# Side-chain swaps in a minibinder against tartronate semialdehyde reductase

Target, bacterial tartronate semialdehyde reductase: MALNIAAMSEALTLATKAGVNPDLVYQAIRGGLAGSTVLDAKAPMVMDRNFKPGFRIDLHIKDLANALDTSHGVGAQLPLTAAVMEMMQALRADGLGTADHSALACYYEKLAKVEVTR

Starting minibinder: HKHIDILDVLKRTVKKIEAYIEKQGILSFLNNLNLGEFIQFAQGAAEETVKEMFEEKGPKDQSEEEVIAEAKRATKVIAIIMVIMLKPPN

This is the structural model for those sequences.
């Protein structure tokens, strides 16, 4: 889930920064090989600036912490999960702990200085 | 109704790209991926799609050249995003 939302967030931000309407990209790809349940559930939320939870960033941070604790306990490495955890922690520090985890896109928007809208 | 909608162009273009990927098999496509060559293929598919739709609809208030350019620009971004988000079959 978290990695899927991160990939979606990068894609929508890339499209927006490149001057391509992110909704055109979403609509063109959603029914095919690049589509997913996560894309359909979360891409409209980001583009409509609707971050009313679904699933809060605070709660997702707890899930990622449990995954990382487990990985440390068994000697498995989850570097991408750890990176997404830090991104969500940064958003929580910005006051978005009660926002839907699709607000992960806001992390990428700050870096690229764009807003993903349709 | 003699107007070409860019979304319809992109949907048809994505179908052509997906047929290309599926003909090779998703894992083979990813293992042999040359992104520059894939983008060129995808943009060629976009141009082909626009030409087909102009022949089908014959719009009088649109430039074929301008629609091709718009479709190619969007398709380059779409091709990159497809590679990022493509899932292997299970």
């Amino acid at each position: 889930m978290a990695l899927n939302i991160a990939a979606m967030s990068e894609a929508l931000t890339l499209a927006t920064k490149a001057g391509v309407n992110p909704d055109l990209v979403y609509q063109a790809i959603r029914g095919g090989l690049a589509g997913s349940t996560v894309l359909d559930a979360k891409a409209p939320m980001v583009m409509d600036r609707n971050f009313k939870p679904g699933f809060r960033i605070d709660l997702h941070i707890k899930d990622l912490a449990n995954a990382l604790d487990t990985s440390h306990g068994v000697g498995a490495q989850l570097p991408l999960t750890a990176a997404v955890m830090e991104m969500m922690q940064a958003l929580r520090a910005d006051g978005l702990g009660t926002a839907d985890h699709s607000a992960l896109a806001c992390y990428y928007e700050k870096l690229a200085k764009v807003e993903v809208t349709r | 109704h003699k107007h070409i909608d860019i979304l319809d162009v992109l949907k048809r273009t994505v179908k052509k790209i997906e047929a290309y990927i599926e003909k090779q098999g998703i894992l083979s496509f990813l293992n042999n991926l040359n992104l520059g060559e894939f983008i060129q293929f995808a943009q060629g598919a976009a141009e082909e799609t626009v030409k087909e739709m102009f022949e089908e609809k014959g719009p009088k208030d649109q430039s074929e050249e301008e629609v091709i350019a718009e479709a190619k620009r969007a398709t380059k971004v779409i091709a990159i995003i497809m590679v990022i988000m493509l899932k292997p079959p299970n």

All structures and outcomes here came from computational predictions of the interface and were not measured.

## Glu18 to Asp

Swapping binder Glu18 to Asp gave a large improvement in predicted affinity over the starting design. In helix 1, glutamate had touched target Gly32 and Leu33 and hydrogen-bonded to the Leu33 backbone. Aspartate kept both Leu33 interactions but left Gly32, while binder Val14 gained contact with target Ile29. The shorter side chain may have let the helix settle closer. This variant became the template, the best design so far and the basis for further swaps.

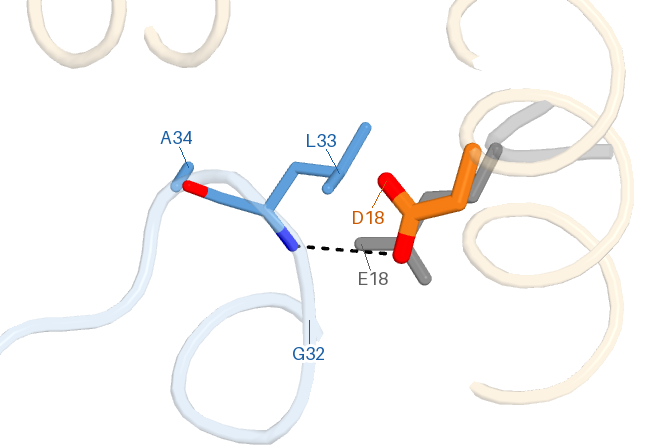
Binder Glu18 to Asp, with the old side chain in gray, the new one in orange, and target Gly32, Leu33 and Ala34 in blue. Throughout, dashed lines are the polar contacts of just the one model drawn; some don't hold up in repeat predictions, and the text doesn't count them.

## Leu7 to Val, Ile26 to Val and Leu86 to Arg

Together, Leu7 to Val, Ile26 to Val and Leu86 to Arg pushed predicted binding sharply downward. Binder Leu7 had rested on target Leu24 and Gln27, while binder Ile26 (helix 2) and Leu86 (helix 4) met target Leu33. The variant could not be placed reliably on the target, so its contacts were unknown. Trimming hydrophobic side chains or putting a charge beside a leucine could each have hurt.

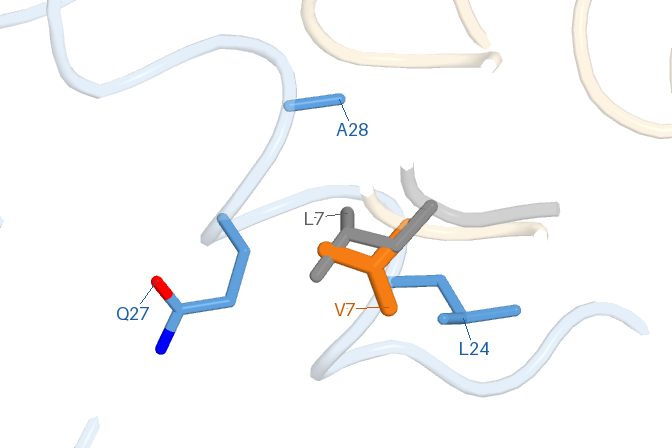
Binder Leu7 to Val, with target Leu24, Gln27 and Ala28.

## Lys11 to Tyr

Carrying Lys11 to Tyr, the binder was predicted to be much weaker than the template. The helix 1 lysine had only grazed target Gln27 and Ala28, and tyrosine grazed Ala28 alone. Binder Pro89 also lost its contact with target Leu3, but these modest changes did not readily explain so large a drop.

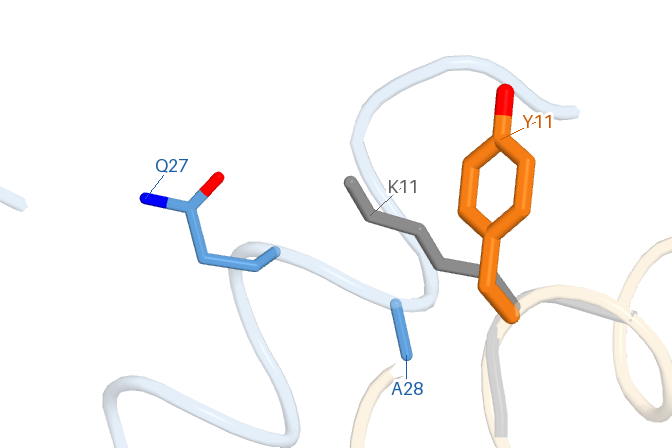
Binder Lys11 to Tyr, with target Gln27 and Ala28.

## Lys15 to Ala

The modelled interaction between the target and the Lys15 to Ala variant was essentially unaffected. Neither side chain at this helix 1 position made a consistent contact with the target, so there was probably little to lose. The template kept lysine.

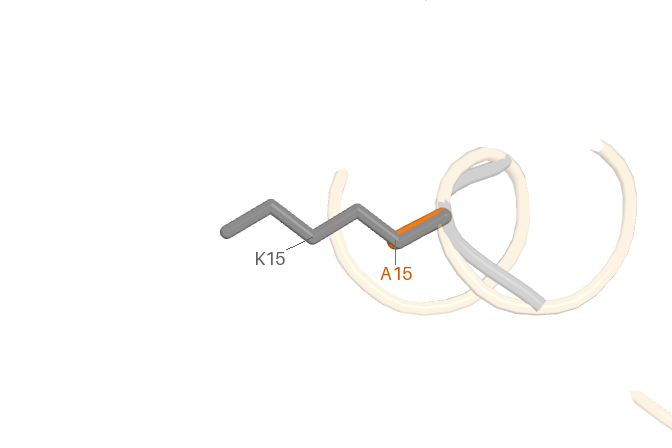
Binder Lys15 to Ala, with no target residue near enough to be drawn.

## Leu86 to Tyr

For Leu86 to Tyr, predicted affinity showed a steep decline from the template. Tyrosine lay against target Leu33, as leucine had. However, neighboring binder Met85 traded target Ala7 for Ala11, and binder Pro89 came away from target Leu3. The larger ring may have shifted how the end of helix 4 sat.

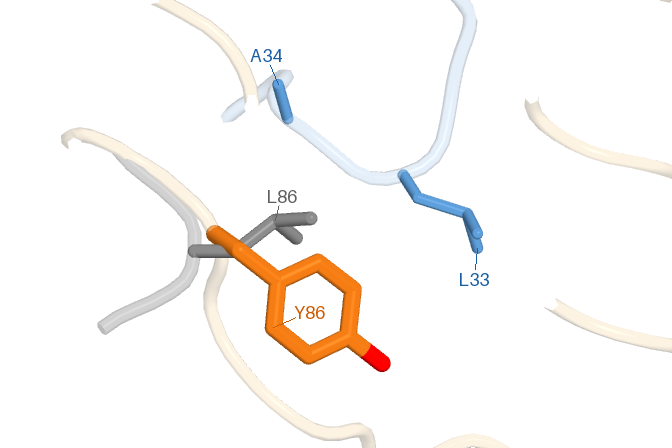
Binder Leu86 to Tyr, with target Leu33 and Ala34.

## Ile84 to Leu

Ile84 to Leu moved computed binding downward. In helix 4, isoleucine had pressed against target Ala7, whereas leucine only brushed target Leu14. Binder Met85 also lost target Ala7 and Met8. Since leucine and isoleucine are equal in size and similarly hydrophobic, the cost probably came from their different branching.

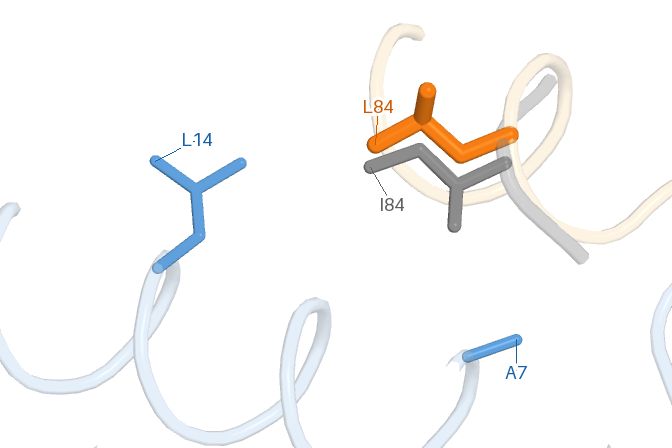
Binder Ile84 to Leu, with target Ala7 and Leu14.

## Ile21 to Met, Glu22 to Met and Met85 to Trp

With Ile21 to Met, Glu22 to Met and Met85 to Trp, the binder was expected to be far weaker than the template. In helix 1, contact with target Leu33 faded at position 21 and persisted at 22. Binder Trp85 kept methionine's contacts with target Ala7, Met8 and Ala34 and added Ala11, Ile29 and Leu39.

Elsewhere, binder Ile78 gained target Ile29, but binder Val14, Ile81 and Pro89 lost target Ile29, Val25 and Leu3, respectively. The bulky ring may have gained contacts at its neighbors' expense, though its effect was not isolated.

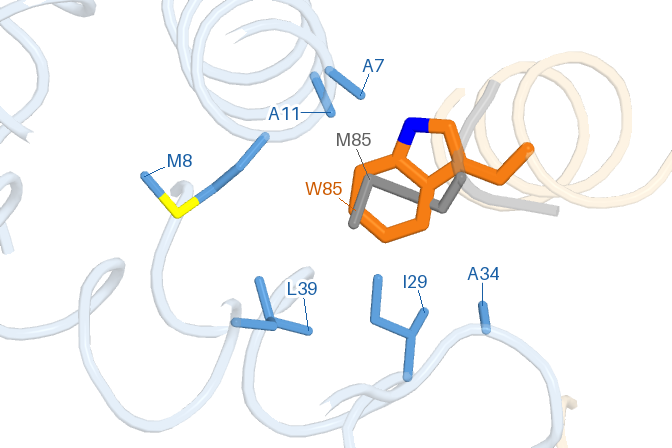
Binder Met85 to Trp, with target Ala7, Met8, Ala11, Ile29, Ala34 and Leu39.

## Leu7 to Trp, Ile81 to Val and Pro89 to Tyr

The predicted interaction suffered in the variant combining Leu7 to Trp, Ile81 to Val and Pro89 to Tyr. Each position kept its target partners: Leu24 and Gln27 for tryptophan, which added Asp23; Ala11 and Val25 for valine; and Leu3 for tyrosine. Target Leu24 passed from binder Ile6 to Leu10, binder Met85 gained target Ala11, and binder Val14 lost target Ile29. This reshuffling did not single out any one swap.

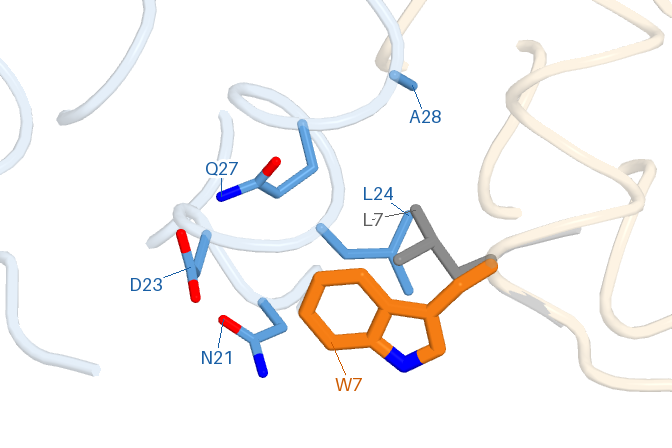
Binder Leu7 to Trp, with target Asn21, Asp23, Leu24, Gln27 and Ala28.

## Val14 to Phe

Val14 to Phe brought a large decline in predicted affinity. Valine had fitted against target Ala28 and Ile29, while phenylalanine merely skimmed Ala28. Binder Asp18 lost its hydrogen bond to the target backbone, and binder Met85 lost target Ala7 and Met8. New contacts from binder Leu10, Val77 and Ile81 did not compensate. The ring was probably too bulky for the space between helix 1 and the target.

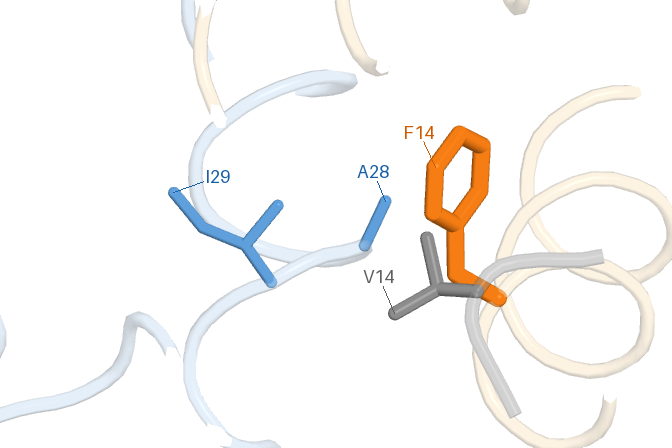
Binder Val14 to Phe, with target Ala28 and Ile29.

## Ile6 to Leu, Leu10 to Gln and Val77 to Glu

As a set, Ile6 to Leu, Leu10 to Gln and Val77 to Glu lowered modelled binding. In helix 1, position 6 stayed on target Leu24, and glutamine met that residue more fully than binder Leu10 had. In helix 4, position 77 kept target Val20 but exchanged Ala15 for Ala18, while binder Ile81 picked up target Ala15. A carboxylate sheds water at a cost on such a nonpolar surface, making glutamate a plausible but unproven cause.

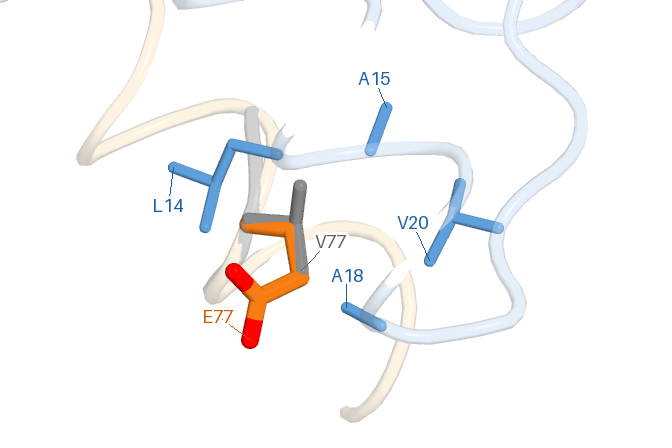
Binder Val77 to Glu, with target Leu14, Ala15, Ala18 and Val20.

## Ile84 to Lys

Carrying Ile84 to Lys, the binder was predicted to be stronger than the template. Lysine preserved isoleucine's contact with target Ala7 and also reached target Glu10, forming a salt bridge. Its hydrocarbon stem and positive tip probably suited this mixed surface, offering a charge pairing that neither isoleucine nor leucine could. Lys84 joined Asp18 in the template.

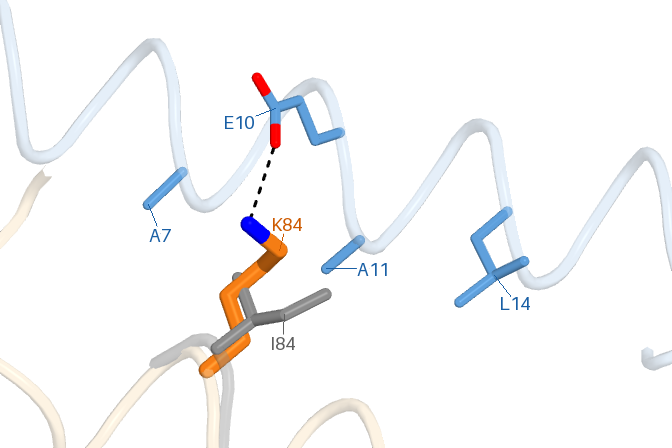
Binder Ile84 to Lys, with target Ala7, Glu10, Ala11 and Leu14.

## Pro89 to Asn

The computed interaction with the Pro89 to Asn variant was about the same as with the template. In the binder's terminal loop, proline had leaned on target Leu3, while asparagine made only glancing contact with target Leu3 and Leu80. The Leu3 contact thus seemed dispensable, and its loss alone probably did not explain the earlier declines. Proline stayed.

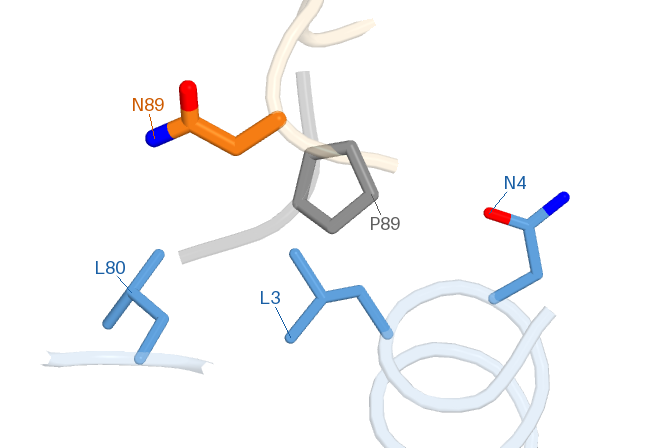
Binder Pro89 to Asn, with target Leu3, Asn4 and Leu80.

## Asn90 to Gln

Asn90 to Gln produced no real departure from the template's predicted affinity. At the binder's last position, both amides only just reached target Leu80, so the extra length apparently offered nothing. Asparagine was retained.

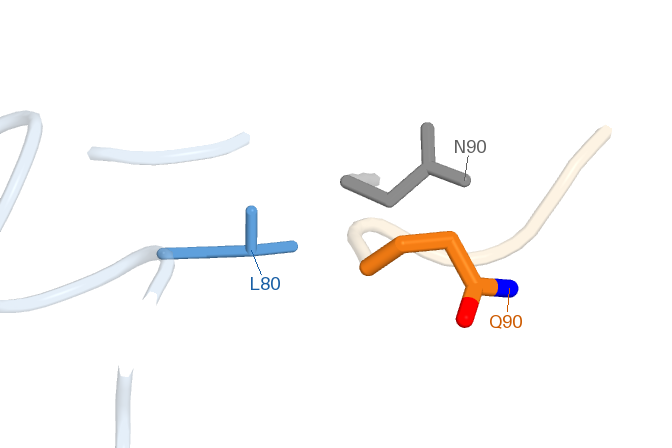
Binder Asn90 to Gln, with target Leu80.

## Ala74 to Ile, Ile81 to Ala and Pro88 to Ala

Together, Ala74 to Ile, Ile81 to Ala and Pro88 to Ala pushed predicted binding upward. In helix 4, Ile74 turned a faint touch on target Val20 into solid contact, while binder Ala81 largely withdrew from target Ala11 and Val25. In the binder's loop, Ala88 brushed target Leu3, Asn4 and Ala7, where proline had made no lasting contact.

Binder Ile80 also gained target Leu14, and binder Asn90 hydrogen-bonded to target Asn4. Redistributing bulk may have seated helix 4 better, though no swap could be credited alone. All three entered the template.

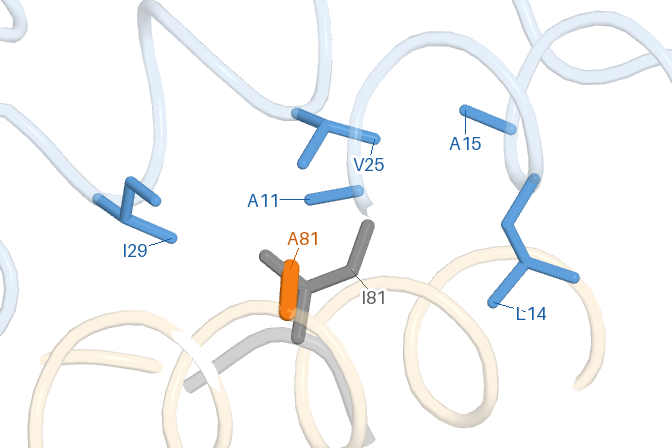
Binder Ile81 to Ala, with target Ala11, Leu14, Ala15, Val25 and Ile29.

## Val14 to Glu

With Val14 to Glu, the binder was expected to bind much like the template. Glutamate kept target Ala28 but lost Ile29, and binder Ile78 gained target Ala28. Set beside phenylalanine, this suggested that the site tolerated a flexible chain, even a charged one, better than a ring. Valine remained.

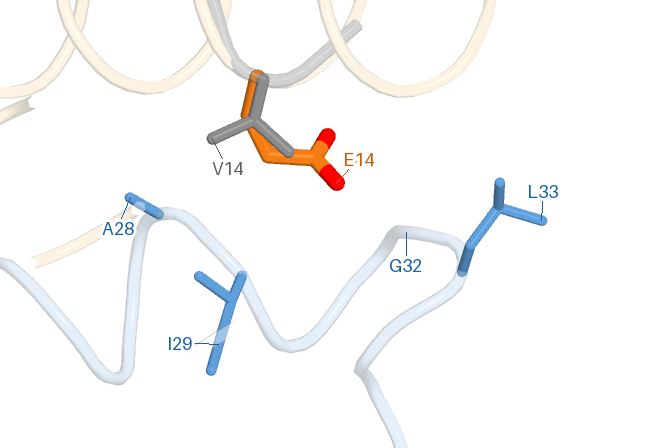
Binder Val14 to Glu, with target Ala28, Ile29, Gly32 and Leu33.

## Ala81 to Leu

The modelled interaction between the target and the Ala81 to Leu variant suffered greatly. Alanine had scarcely reached target Ala11 and Val25, whereas leucine pressed on Ala11 and Leu14. Binder Leu7 and Lys84 also gained target Ala28 and Ala7, respectively. These added contacts did not explain the decline, but leucine may have crowded the gap between helix 4 and the target helix.

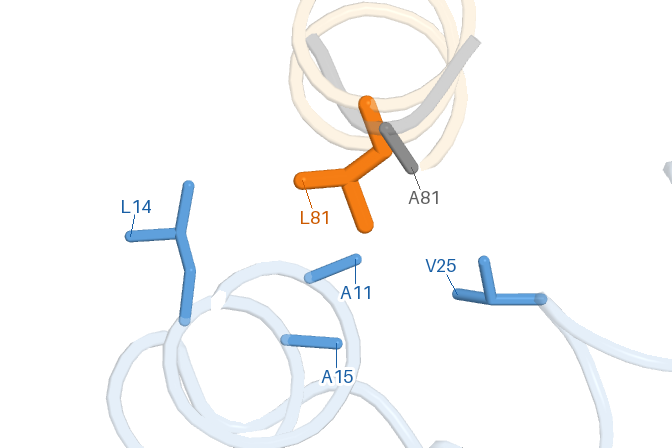
Binder Ala81 to Leu, with target Ala11, Leu14, Ala15 and Val25.

## Leu10 to Met

For Leu10 to Met, predicted affinity stayed roughly level with the template. The helix 1 leucine had lightly touched target Leu24 and Ala28, and methionine settled onto Leu24. Binder Ile74 also gained that target residue, while binder Leu7 lost it. Gains and losses may have cancelled, and the swap was not kept.

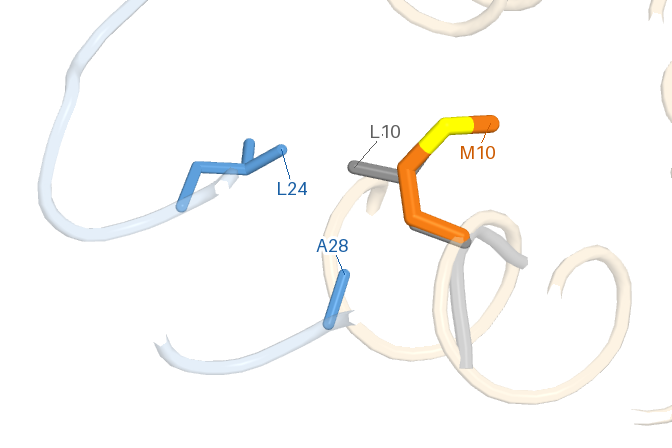
Binder Leu10 to Met, with target Leu24 and Ala28.

## Val14 to Tyr, Met85 to Tyr and Asn90 to Thr

Combining Val14 to Tyr, Met85 to Tyr and Asn90 to Thr drove computed binding far downward. Binder Tyr14 lost target Ile29 and hardly met Ala28. Binder Tyr85 kept target Met8 and Ala34 but traded Ala7 for Leu39, and binder Thr90 gave up the hydrogen bond to target Asn4. The result echoed earlier variants with rings at positions 14 and 85, although the contributions could not be separated.

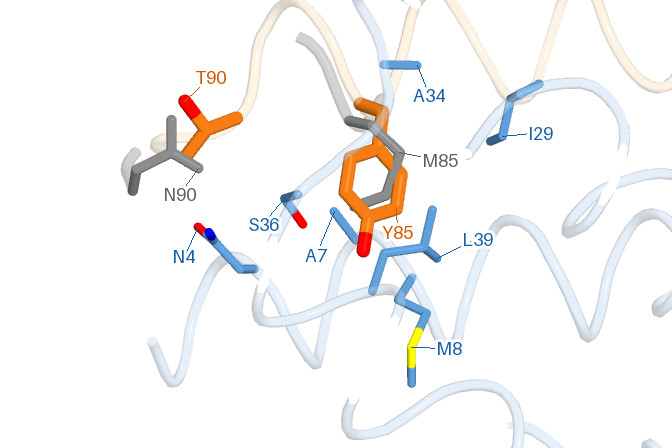
Binder Met85 to Tyr and Asn90 to Thr, with target Asn4, Ala7, Met8, Ile29, Ala34, Ser36 and Leu39.

## The final design

The best design carried Glu18 to Asp, Ala74 to Ile, Ile81 to Ala, Ile84 to Lys and Pro88 to Ala. Its predicted binding was far better than the starting design's, and its interface was modelled with confidence.

Final sequence: HKHIDILDVLKRTVKKIDAYIEKQGILSFLNNLNLGEFIQFAQGAAEETVKEMFEEKGPKDQSEEEVIAEAKRITKVIAIAMVKMLKAPN

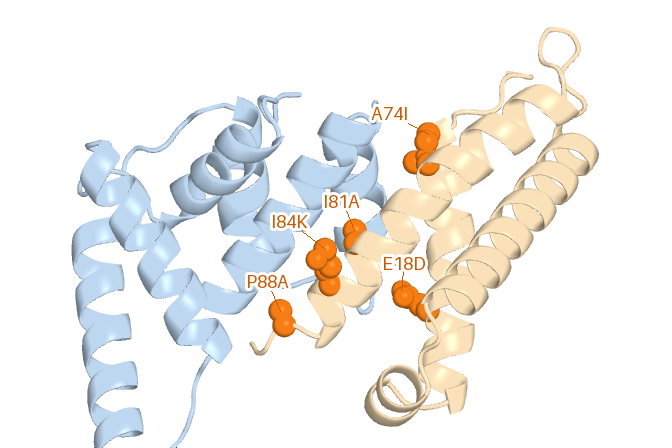
The whole final complex, with the target in pale blue, the binder in pale orange and side chains that differ from the start as orange spheres.

## What this target wants from a binder

The predictions favored a mostly hydrophobic face built from helices 1 and 4. On helix 1, aliphatic Ile6, Leu7 and Val14 covered target Leu24, Gln27, Ala28 and Ile29. Binder Asp18, Ile21 and Glu22, joined by Leu86, surrounded target Leu33. On helix 4, Ile74, Val77, Ile78 and Ile80 met target Leu14, Ala15, Val20 and Val25, while the binder's flexible Met82 and Met85 reached target Ala7, Met8, Ile29 and Ala34.

The clearest individual gains in predicted binding were polar: a short aspartate at binder position 18, hydrogen-bonded to the target's Leu33 backbone, and a lysine at 84, paired with target Glu10. Binder position 81 did better with alanine than leucine, while positions 10, 15, 89 and 90 tolerated the single swaps tried.

The predictions argued against aromatic rings at binder positions 11, 14 and 86, and against leucine at 81 or 84. Less certainly, because those swaps came in groups, they disfavored rings at 85 and charges at 77 or 86. Overall, they favored side chains that fitted the available space, since extra contacts from a larger residue often accompanied weaker predicted binding.